The target was an (S)-ureidoglycine aminohydrolase cupin domain-containing protein from Mycobacteriales, possibly a single domain of it.

Target sequence: MTHIPAPAEMEPTPIVGATILSGEPKAAGSILYSTPDGRGTVGLFSCTPGKFRFTLEAEEFTHLLAGHIVIETDAGETIDATAGDTYILPAGQSMLIDIRETITDVYLSWSDA

Starting nanobody, numbered sequentially along the chain: EVQLVESGGGLVQTGGSLRLSCTASGSILRFRAMGWYRQVPGTQYELVAGITRRGKIKYEDSVKGRFTISRDNAKNTLYLQMNSLKPEDTGMYYCAGSVRWFVADSWGQGTQVTVSS

Structure prediction before any mutation:
């Protein structure tokens, strides 16, 4: 049994794995739980406005706590999400991410291997 | 909290080789991607080579065919074999691991690589 009291602290993390297209996004996060085999991770994340592209390596459940984000996949799918929205992102697709207002979210990611 | 420590840098002549190591204080299986980055002072970090947890590898164009990234999950270690080194490969090399998306959730202190003419 694991209890994660709010608010949880997040540490700033540099953006190094994405192509930044506009803005100066600043990210922060906290890993709250990882499965023993490393296949599943629960965490907190925030990121200030900016636009960037990257490829998602694992399927991901996200519940947005604050902010405004627009995501477009190479498959042509689009989400436009604000606080309270929940979405699942597929692994393996390149994504264009447009953070319009600083986001804070909780996420669960998982992979088969 | 996983900490990353780089080693294996040094001074080497053009055409020489170095092998960088990045040892983690815990399981590297938590990272969705790991990579080697380099920085020439006053510039942005440049991805040199990356490897995802599933084994997909990406190299920066200027190092393709010369550098090889690999990992040993049992030893919680990421490697970069650098062959045929050139003066333009000079820089501070950092190991980083990403748990989510495009950001380095763990980042080492760096190891210096200097390639002389």
């Amino acid at each position: 049994m694991t209890h994660i009291p709010a608010p949880a602290e997040m540490e700033p993390t540099p953006i190094v794995g994405a192509t930044i297209l506009s803005g100066e996004p600043k990210a922060a996060g906290s890993i709250l739980y990882s499965t023993p085999d490393g296949r599943g991770t629960v965490g907190l994340f925030s990121c200030t406005p900016g636009k960037f592209r990257f490829t998602l390596e694992a399927e991901e459940f996200t519940h947005l706590l604050a902010g405004h984000i627009v995501i477009e996949t190479d498959a042509g799918e689009t989400i436009d999400a604000t606080a309270g929205d929940t979405y699942i992102l597929p692994a393996g697709q390149s994504m264009l991410i447009d953070i319009r207002e600083t986001i804070t979210d909780v996420y669960l990611s998982w992979s088969d291997a | 909290e996983v900490q990353l420590v780089e080693s294996g840098g040094g001074l080497v002549q053009t055409g020489g080789s170095l092998r960088l190591s990045c040892t983690a204080s815990g399981s590297i299986l938590r990272f969705r991607a790991m990579g080697w980055y380099r920085q020439v002072p006053g510039t942005q970090y440049e991805l040199v080579a990356g490897i995802t947890r599933r084994g997909k590898i990406k190299y920066e164009d200027s190092v393709k065919g010369r550098f090889t990234i690999s990992r040993d999950n049992a030893k919680n270690t990421l490697y970069l074999q650098m062959n045929s080194l050139k003066p333009e490969d000079t820089g501070m090399y950092y190991c980083a691991g990403s748990v989510r998306w495009f950001v380095a959730d763990s980042w080492g202190q760096g190891t210096q690589v200097t390639v002389s003419s």

All structures and binding effects described here were predicted by computation, and none was measured.

The first variant carried L29F in CDR1, where the leucine only grazed target D37 and G38. Predicted affinity was essentially unchanged, and the starting design remained the current lead. The phenylalanine brushed G38 alone, suggesting that this peripheral position offered a larger side chain little to grip.

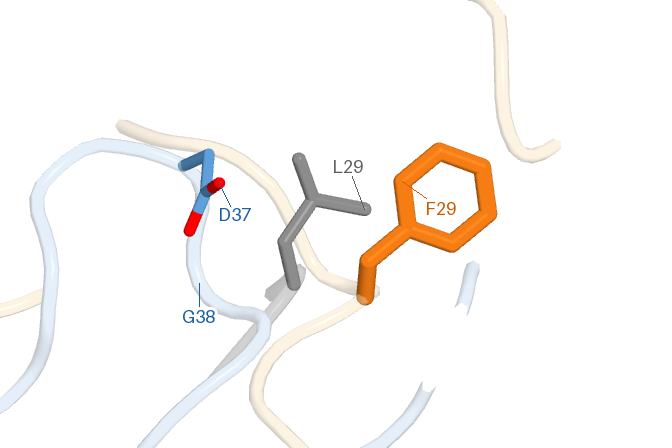
L29F near target D37 and G38, with the old side chain in gray, the new one in orange and target residues in blue. Dashes in these pictures mark polar contacts in a single prediction; the text counts only contacts that most of the models share.

W101K replaced a CDR3 tryptophan that packed against target F45, F54, E60 and I97 and hydrogen-bonded to E60. Computed binding went down, and the complex could not be modelled reliably. Placing a positive charge among largely nonpolar residues may have been costly, even with E60 nearby.

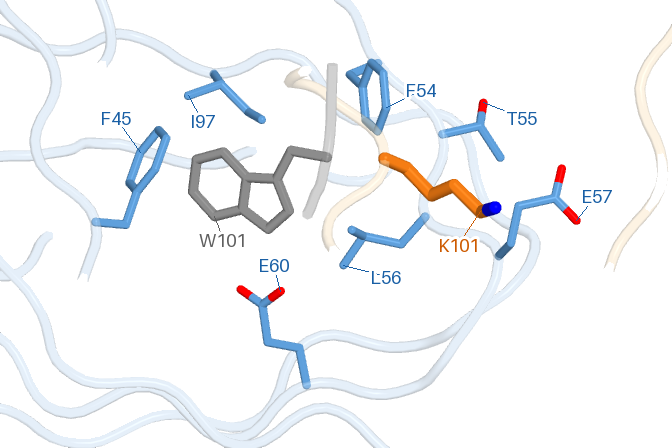
W101K with target F45, F54, E57, E60, I97 and their neighbours.

L29A and D105A together shortened the peripheral CDR1 leucine and a CDR3 aspartate that had no consistent contact with the target. The pair was predicted to be damaging and gave no dependable binding pose. The sparse original contacts did not explain this, and neither change could be blamed individually.

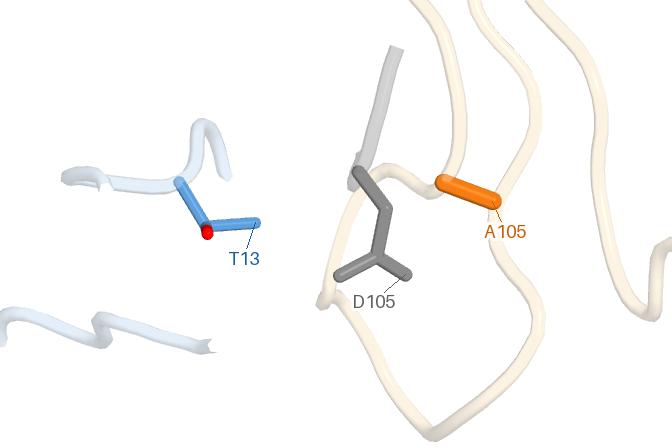
D105A near target T13.

Another variant combined T52H in CDR2 with F102L in CDR3. The threonine had packed against and hydrogen-bonded to target E57, while the phenylalanine lay against target I15, A18, C47 and F52. This variant ranked worse, and its placement on the target was uncertain. Leucine may have filled the nonpolar site less well than a ring, or histidine may have fitted poorly beside E57.

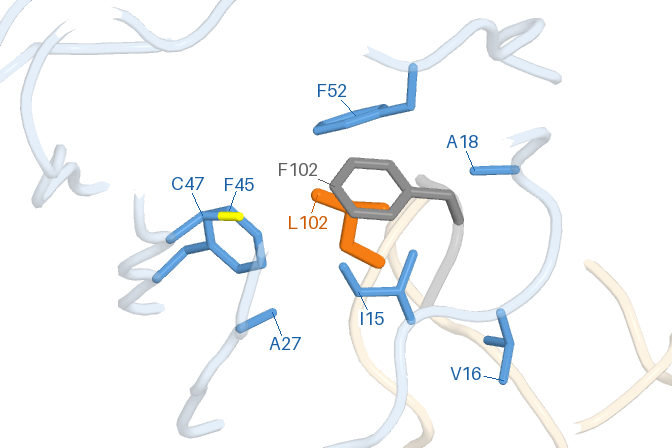
F102L with target I15, A18, F45, C47, F52 and nearby residues.

R30I changed a CDR1 arginine resting on target I31, and the accompanying F102Y added a hydroxyl to the CDR3 ring beside target I15, A18, C47 and F52. Predicted binding was stronger, and this variant became the current lead. Binder I30 packed against target I31 and S34. Binder Y102 now lay against target G17 and F54, hydrogen-bonded to E57, and formed backbone-to-backbone hydrogen bonds with V16 and G17. Either the nonpolar residue at 30 or the reseated CDR3 could have supplied the gain.

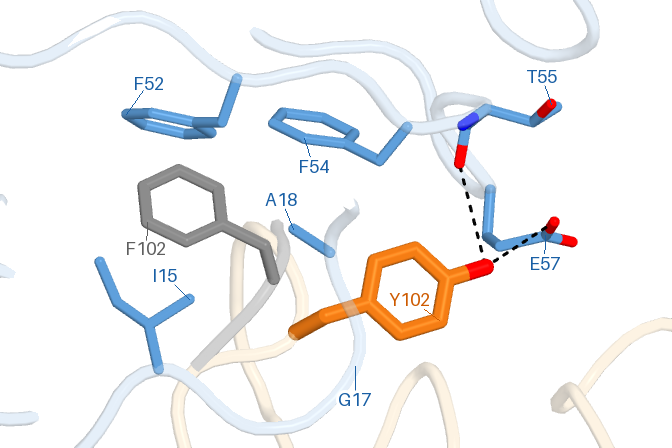
F102Y with target residues including G17, F52, F54 and E57.

V99N and A104F were then made together in CDR3. The valine packed against target I31 and T41, and the alanine's backbone hydrogen-bonded to that of target P14. Predicted affinity was far lower, with no reliable pose. A polar amide may have suited the I31 surface poorly, and a bulky ring may have crowded the close backbone approach, but the effects were not separated.

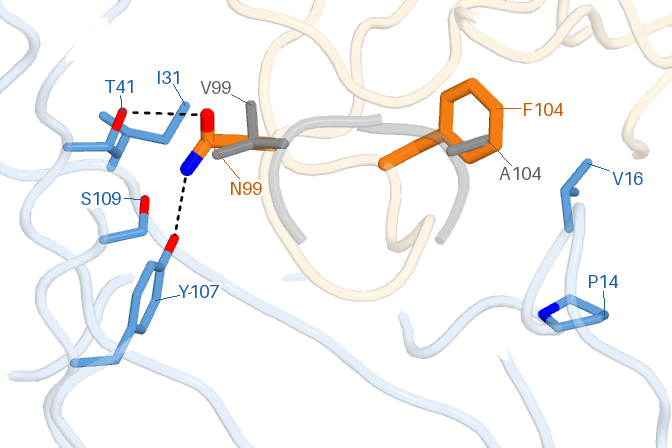
V99N and A104F with target residues including P14, V16, I31 and T41.

W101Y substituted a smaller aromatic for the tryptophan, which in the current lead contacted target F45, F52, F54, I69 and I97 and hydrogen-bonded to E60. The change was predicted to be tolerated, without benefit, and was not kept. The tyrosine packed only against target E57, while binder Y102 gained contacts with target F45 and F52. The neighbouring ring thus appeared able to take over part of the tryptophan's role.

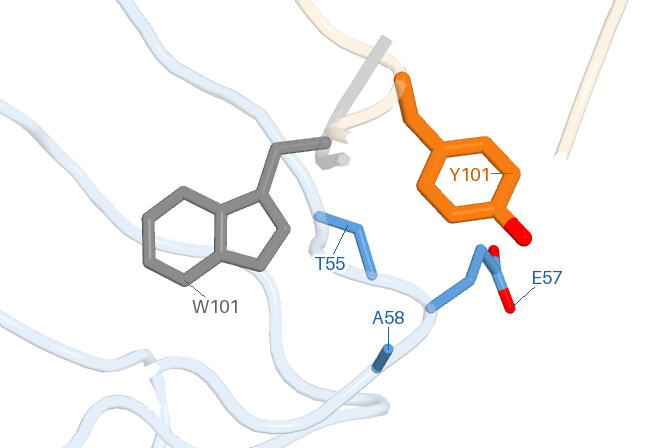
W101Y with target T55, E57 and A58, the old binder superimposed on the new pose.

Y102R exchanged the CDR3 tyrosine, which packed on target G17 and F54 and hydrogen-bonded to E57 and the V16–G17 backbone, for arginine. Computed binding fell sharply, and no convincing complex emerged. A flexible, charged side chain was probably a poor substitute for a ring in this phenylalanine-rich region.

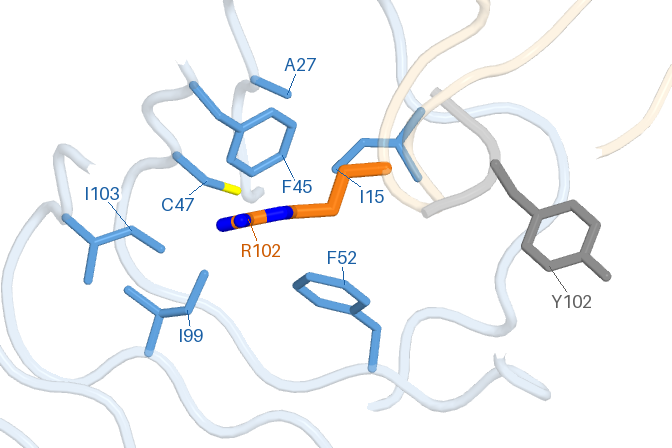
Y102R with target residues including I15, F45, C47 and F52, the variant superimposed on the earlier design's pose.

R32Y altered a CDR1 arginine that packed against target A58 and hydrogen-bonded to the backbones of G38, R39 and S109, as well as to the S109 side chain. The variant ranked far worse and had no well-defined pose. Arginine can donate hydrogen bonds in several directions at once, an arrangement that a rigid tyrosine with one hydroxyl was unlikely to reproduce.

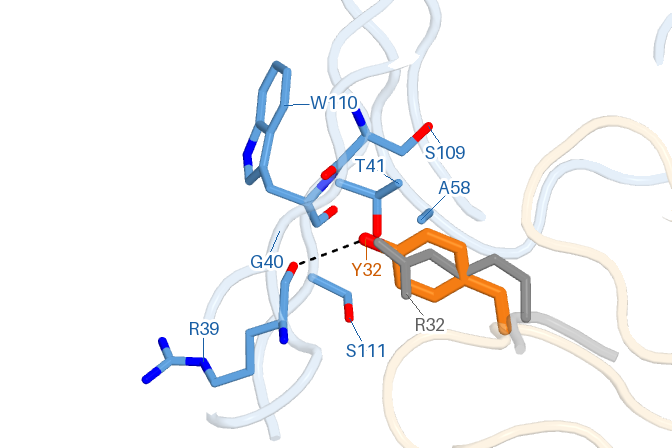
R32Y with target residues including R39, A58, S109 and S111.

W101G removed the tryptophan side chain altogether, along with its means of contacting target F45, F52, F54, I69, I97 and E60. Predicted affinity was higher, and the change entered the current lead. The glycine merely brushed target G17, but binder Y102 now lay against target F45, F52, F54 and L56. Binder R32 gained packing with target E57 and S109 and a hydrogen bond to S111, while losing its bond to G38. Glycine may have given CDR3 the room and flexibility to seat one ring well. Alongside the lysine and tyrosine results, this suggested that position 101 needed no large side chain and that lysine had brought a penalty of its own.

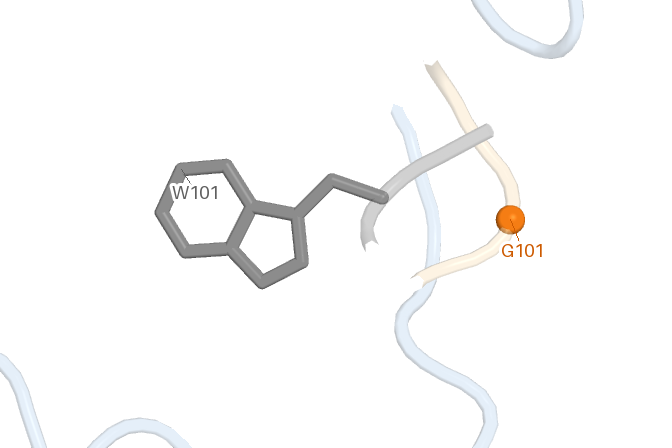
W101G with the old binder superimposed on the new pose and no target residue close enough to be drawn.

In CDR1, L29V and I30E changed residues that packed against target D37 and S34, respectively. Computed binding stayed about level, so neither was retained. The valine still touched D37, and the glutamate packed against target I31 and S34 and hydrogen-bonded to S34. The cost of taking the glutamate partly out of water may have offset its added bond.

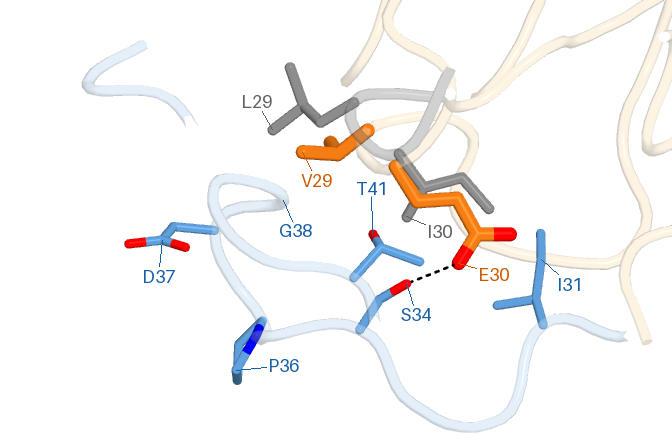
I30E and L29V with target residues including I31, S34 and D37.

R54V replaced a CDR2 arginine that had no stable target contact. It was paired with Y102F, which removed the hydroxyl from the ring lying against target G17, F45, F52, F54 and L56. The combination was predicted to be advantageous and became the current lead. Binder V54 packed against target A113, and binder F102 kept all the tyrosine's contacts, including the backbone bonds to target V16 and G17. The hydroxyl therefore seemed dispensable, although the gain could have come from either change.

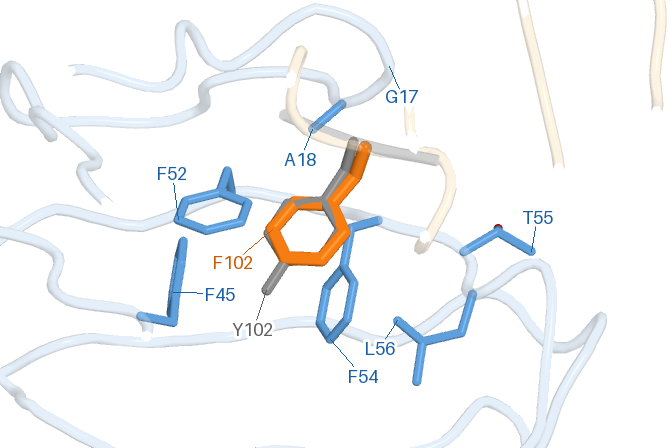
Y102F with target residues including G17, F45, F52, F54 and L56.

D105Q lengthened and neutralized the CDR3 aspartate, which by now rested against target I31. Predicted binding was much weaker. The glutamine still touched I31, but binder R100 lost its backbone hydrogen bond to target E57 while gaining contacts with E60 and T62. Binder R32 also lost its packing on E57. These shifts did not clearly account for so large a drop. The aspartate may have helped to shape CDR3, which would also fit the earlier result for the pair containing D105A.

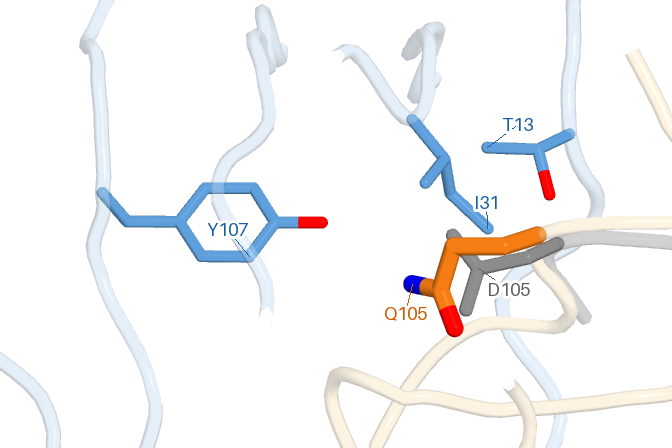
D105Q with target T13, I31 and Y107.

T52V and R100P were tested jointly. The CDR2 threonine made only marginal contact with target E57, whereas the CDR3 arginine packed against target F45 and Y107, formed a salt bridge with E60 and shared a backbone hydrogen bond with E57. The pair was predicted to be severely damaging, leaving the pose unresolved. Proline cannot form the salt bridge, lacks a backbone NH and restricts loop geometry, making it a plausible cause, though it was not tested alone.

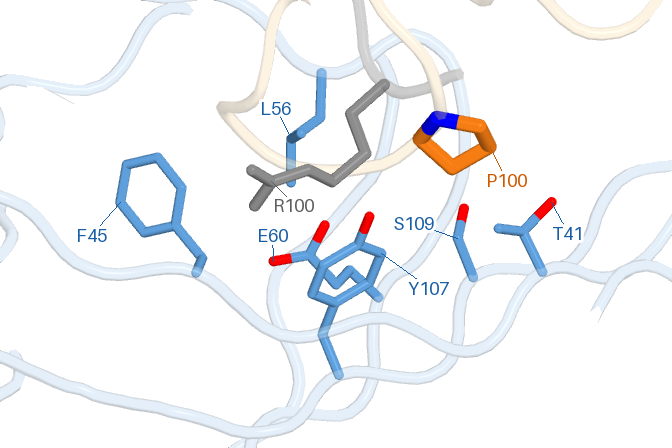
R100P with target residues including F45, E60 and Y107.

L29I and A33L changed the CDR1 leucine against target D37 and an alanine that scarcely reached target E57. The variant ranked about the same as the current lead and was set aside. The isoleucine kept the D37 contact and the new leucine packed against E57, but nonpolar contact with an acidic loop residue apparently added little.

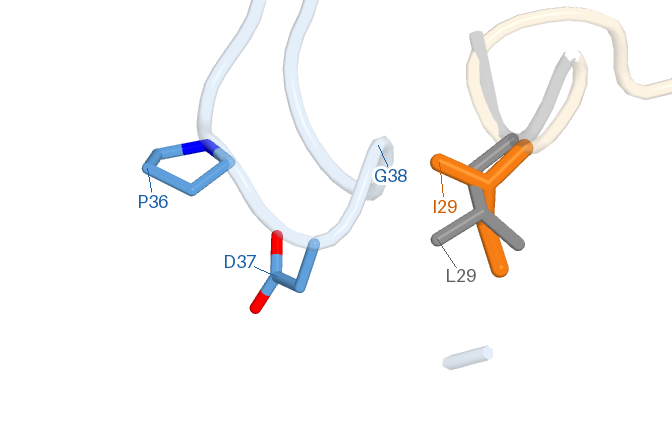
L29I from the double variant, with target P36, D37 and G38.

L29I was also made alone, again replacing the leucine beside target D37. Predicted affinity barely moved, and the current lead was retained. Isoleucine made the same contact, consistent with a permissive position at the edge of the interface.

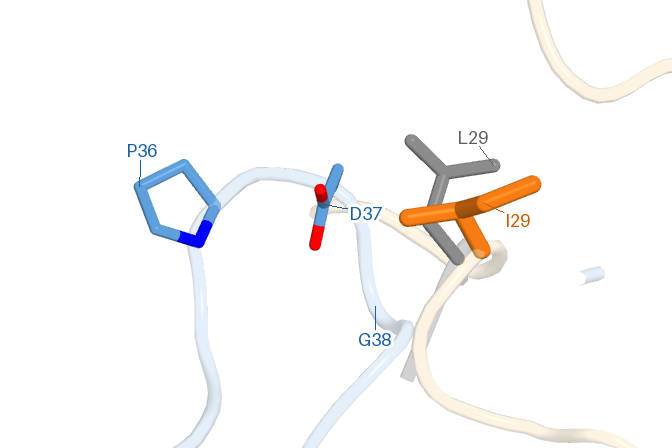
L29I as a single change, with target P36, D37 and G38.

The best design overall came from the R54V and Y102F variant. It differed from the start by R30I, R54V and W101G, position 102 having returned to phenylalanine. Its predicted binding was far stronger than that of the starting nanobody, and its interface was modelled with confidence.

Final sequence: EVQLVESGGGLVQTGGSLRLSCTASGSILIFRAMGWYRQVPGTQYELVAGITRVGKIKYEDSVKGRFTISRDNAKNTLYLQMNSLKPEDTGMYYCAGSVRGFVADSWGQGTQVTVSS

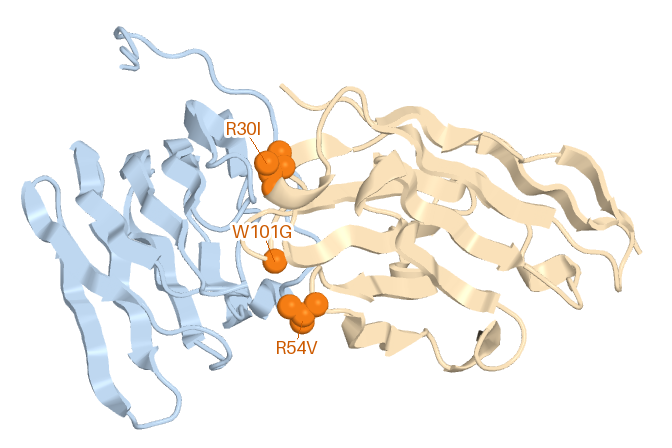
The final complex, with the target in pale blue, the binder in pale orange and side chains that differ from the start as orange spheres.

For this target, the predictions favored an aromatic ring at binder position 102 against target F45, F52, F54 and L56, with glycine preceding it. Small nonpolar residues accompanied the ring: binder V99 on target I31 and T41, and binder V103 and A104 along target T13–V16, where CDR3 also made backbone hydrogen bonds. The main polar anchors were binder R32, bonded to the target R39 backbone, S109 and S111, and binder R100, paired with target E60. Binder R53 added bonds to target G38, S111 and A113, but was never varied. Aspartate was preferred at binder 105. Branched nonpolar residues at binder 30 and 54 accompanied gains, while position 29 accepted several hydrophobic side chains.

The predictions argued against lysine at binder 101, arginine at 102, tyrosine at 32 and glutamine at 105. Leucine at 102, asparagine at 99, proline at 100, phenylalanine at 104 and replacements of binder T52 were also suspect, although each was tested only in a pair.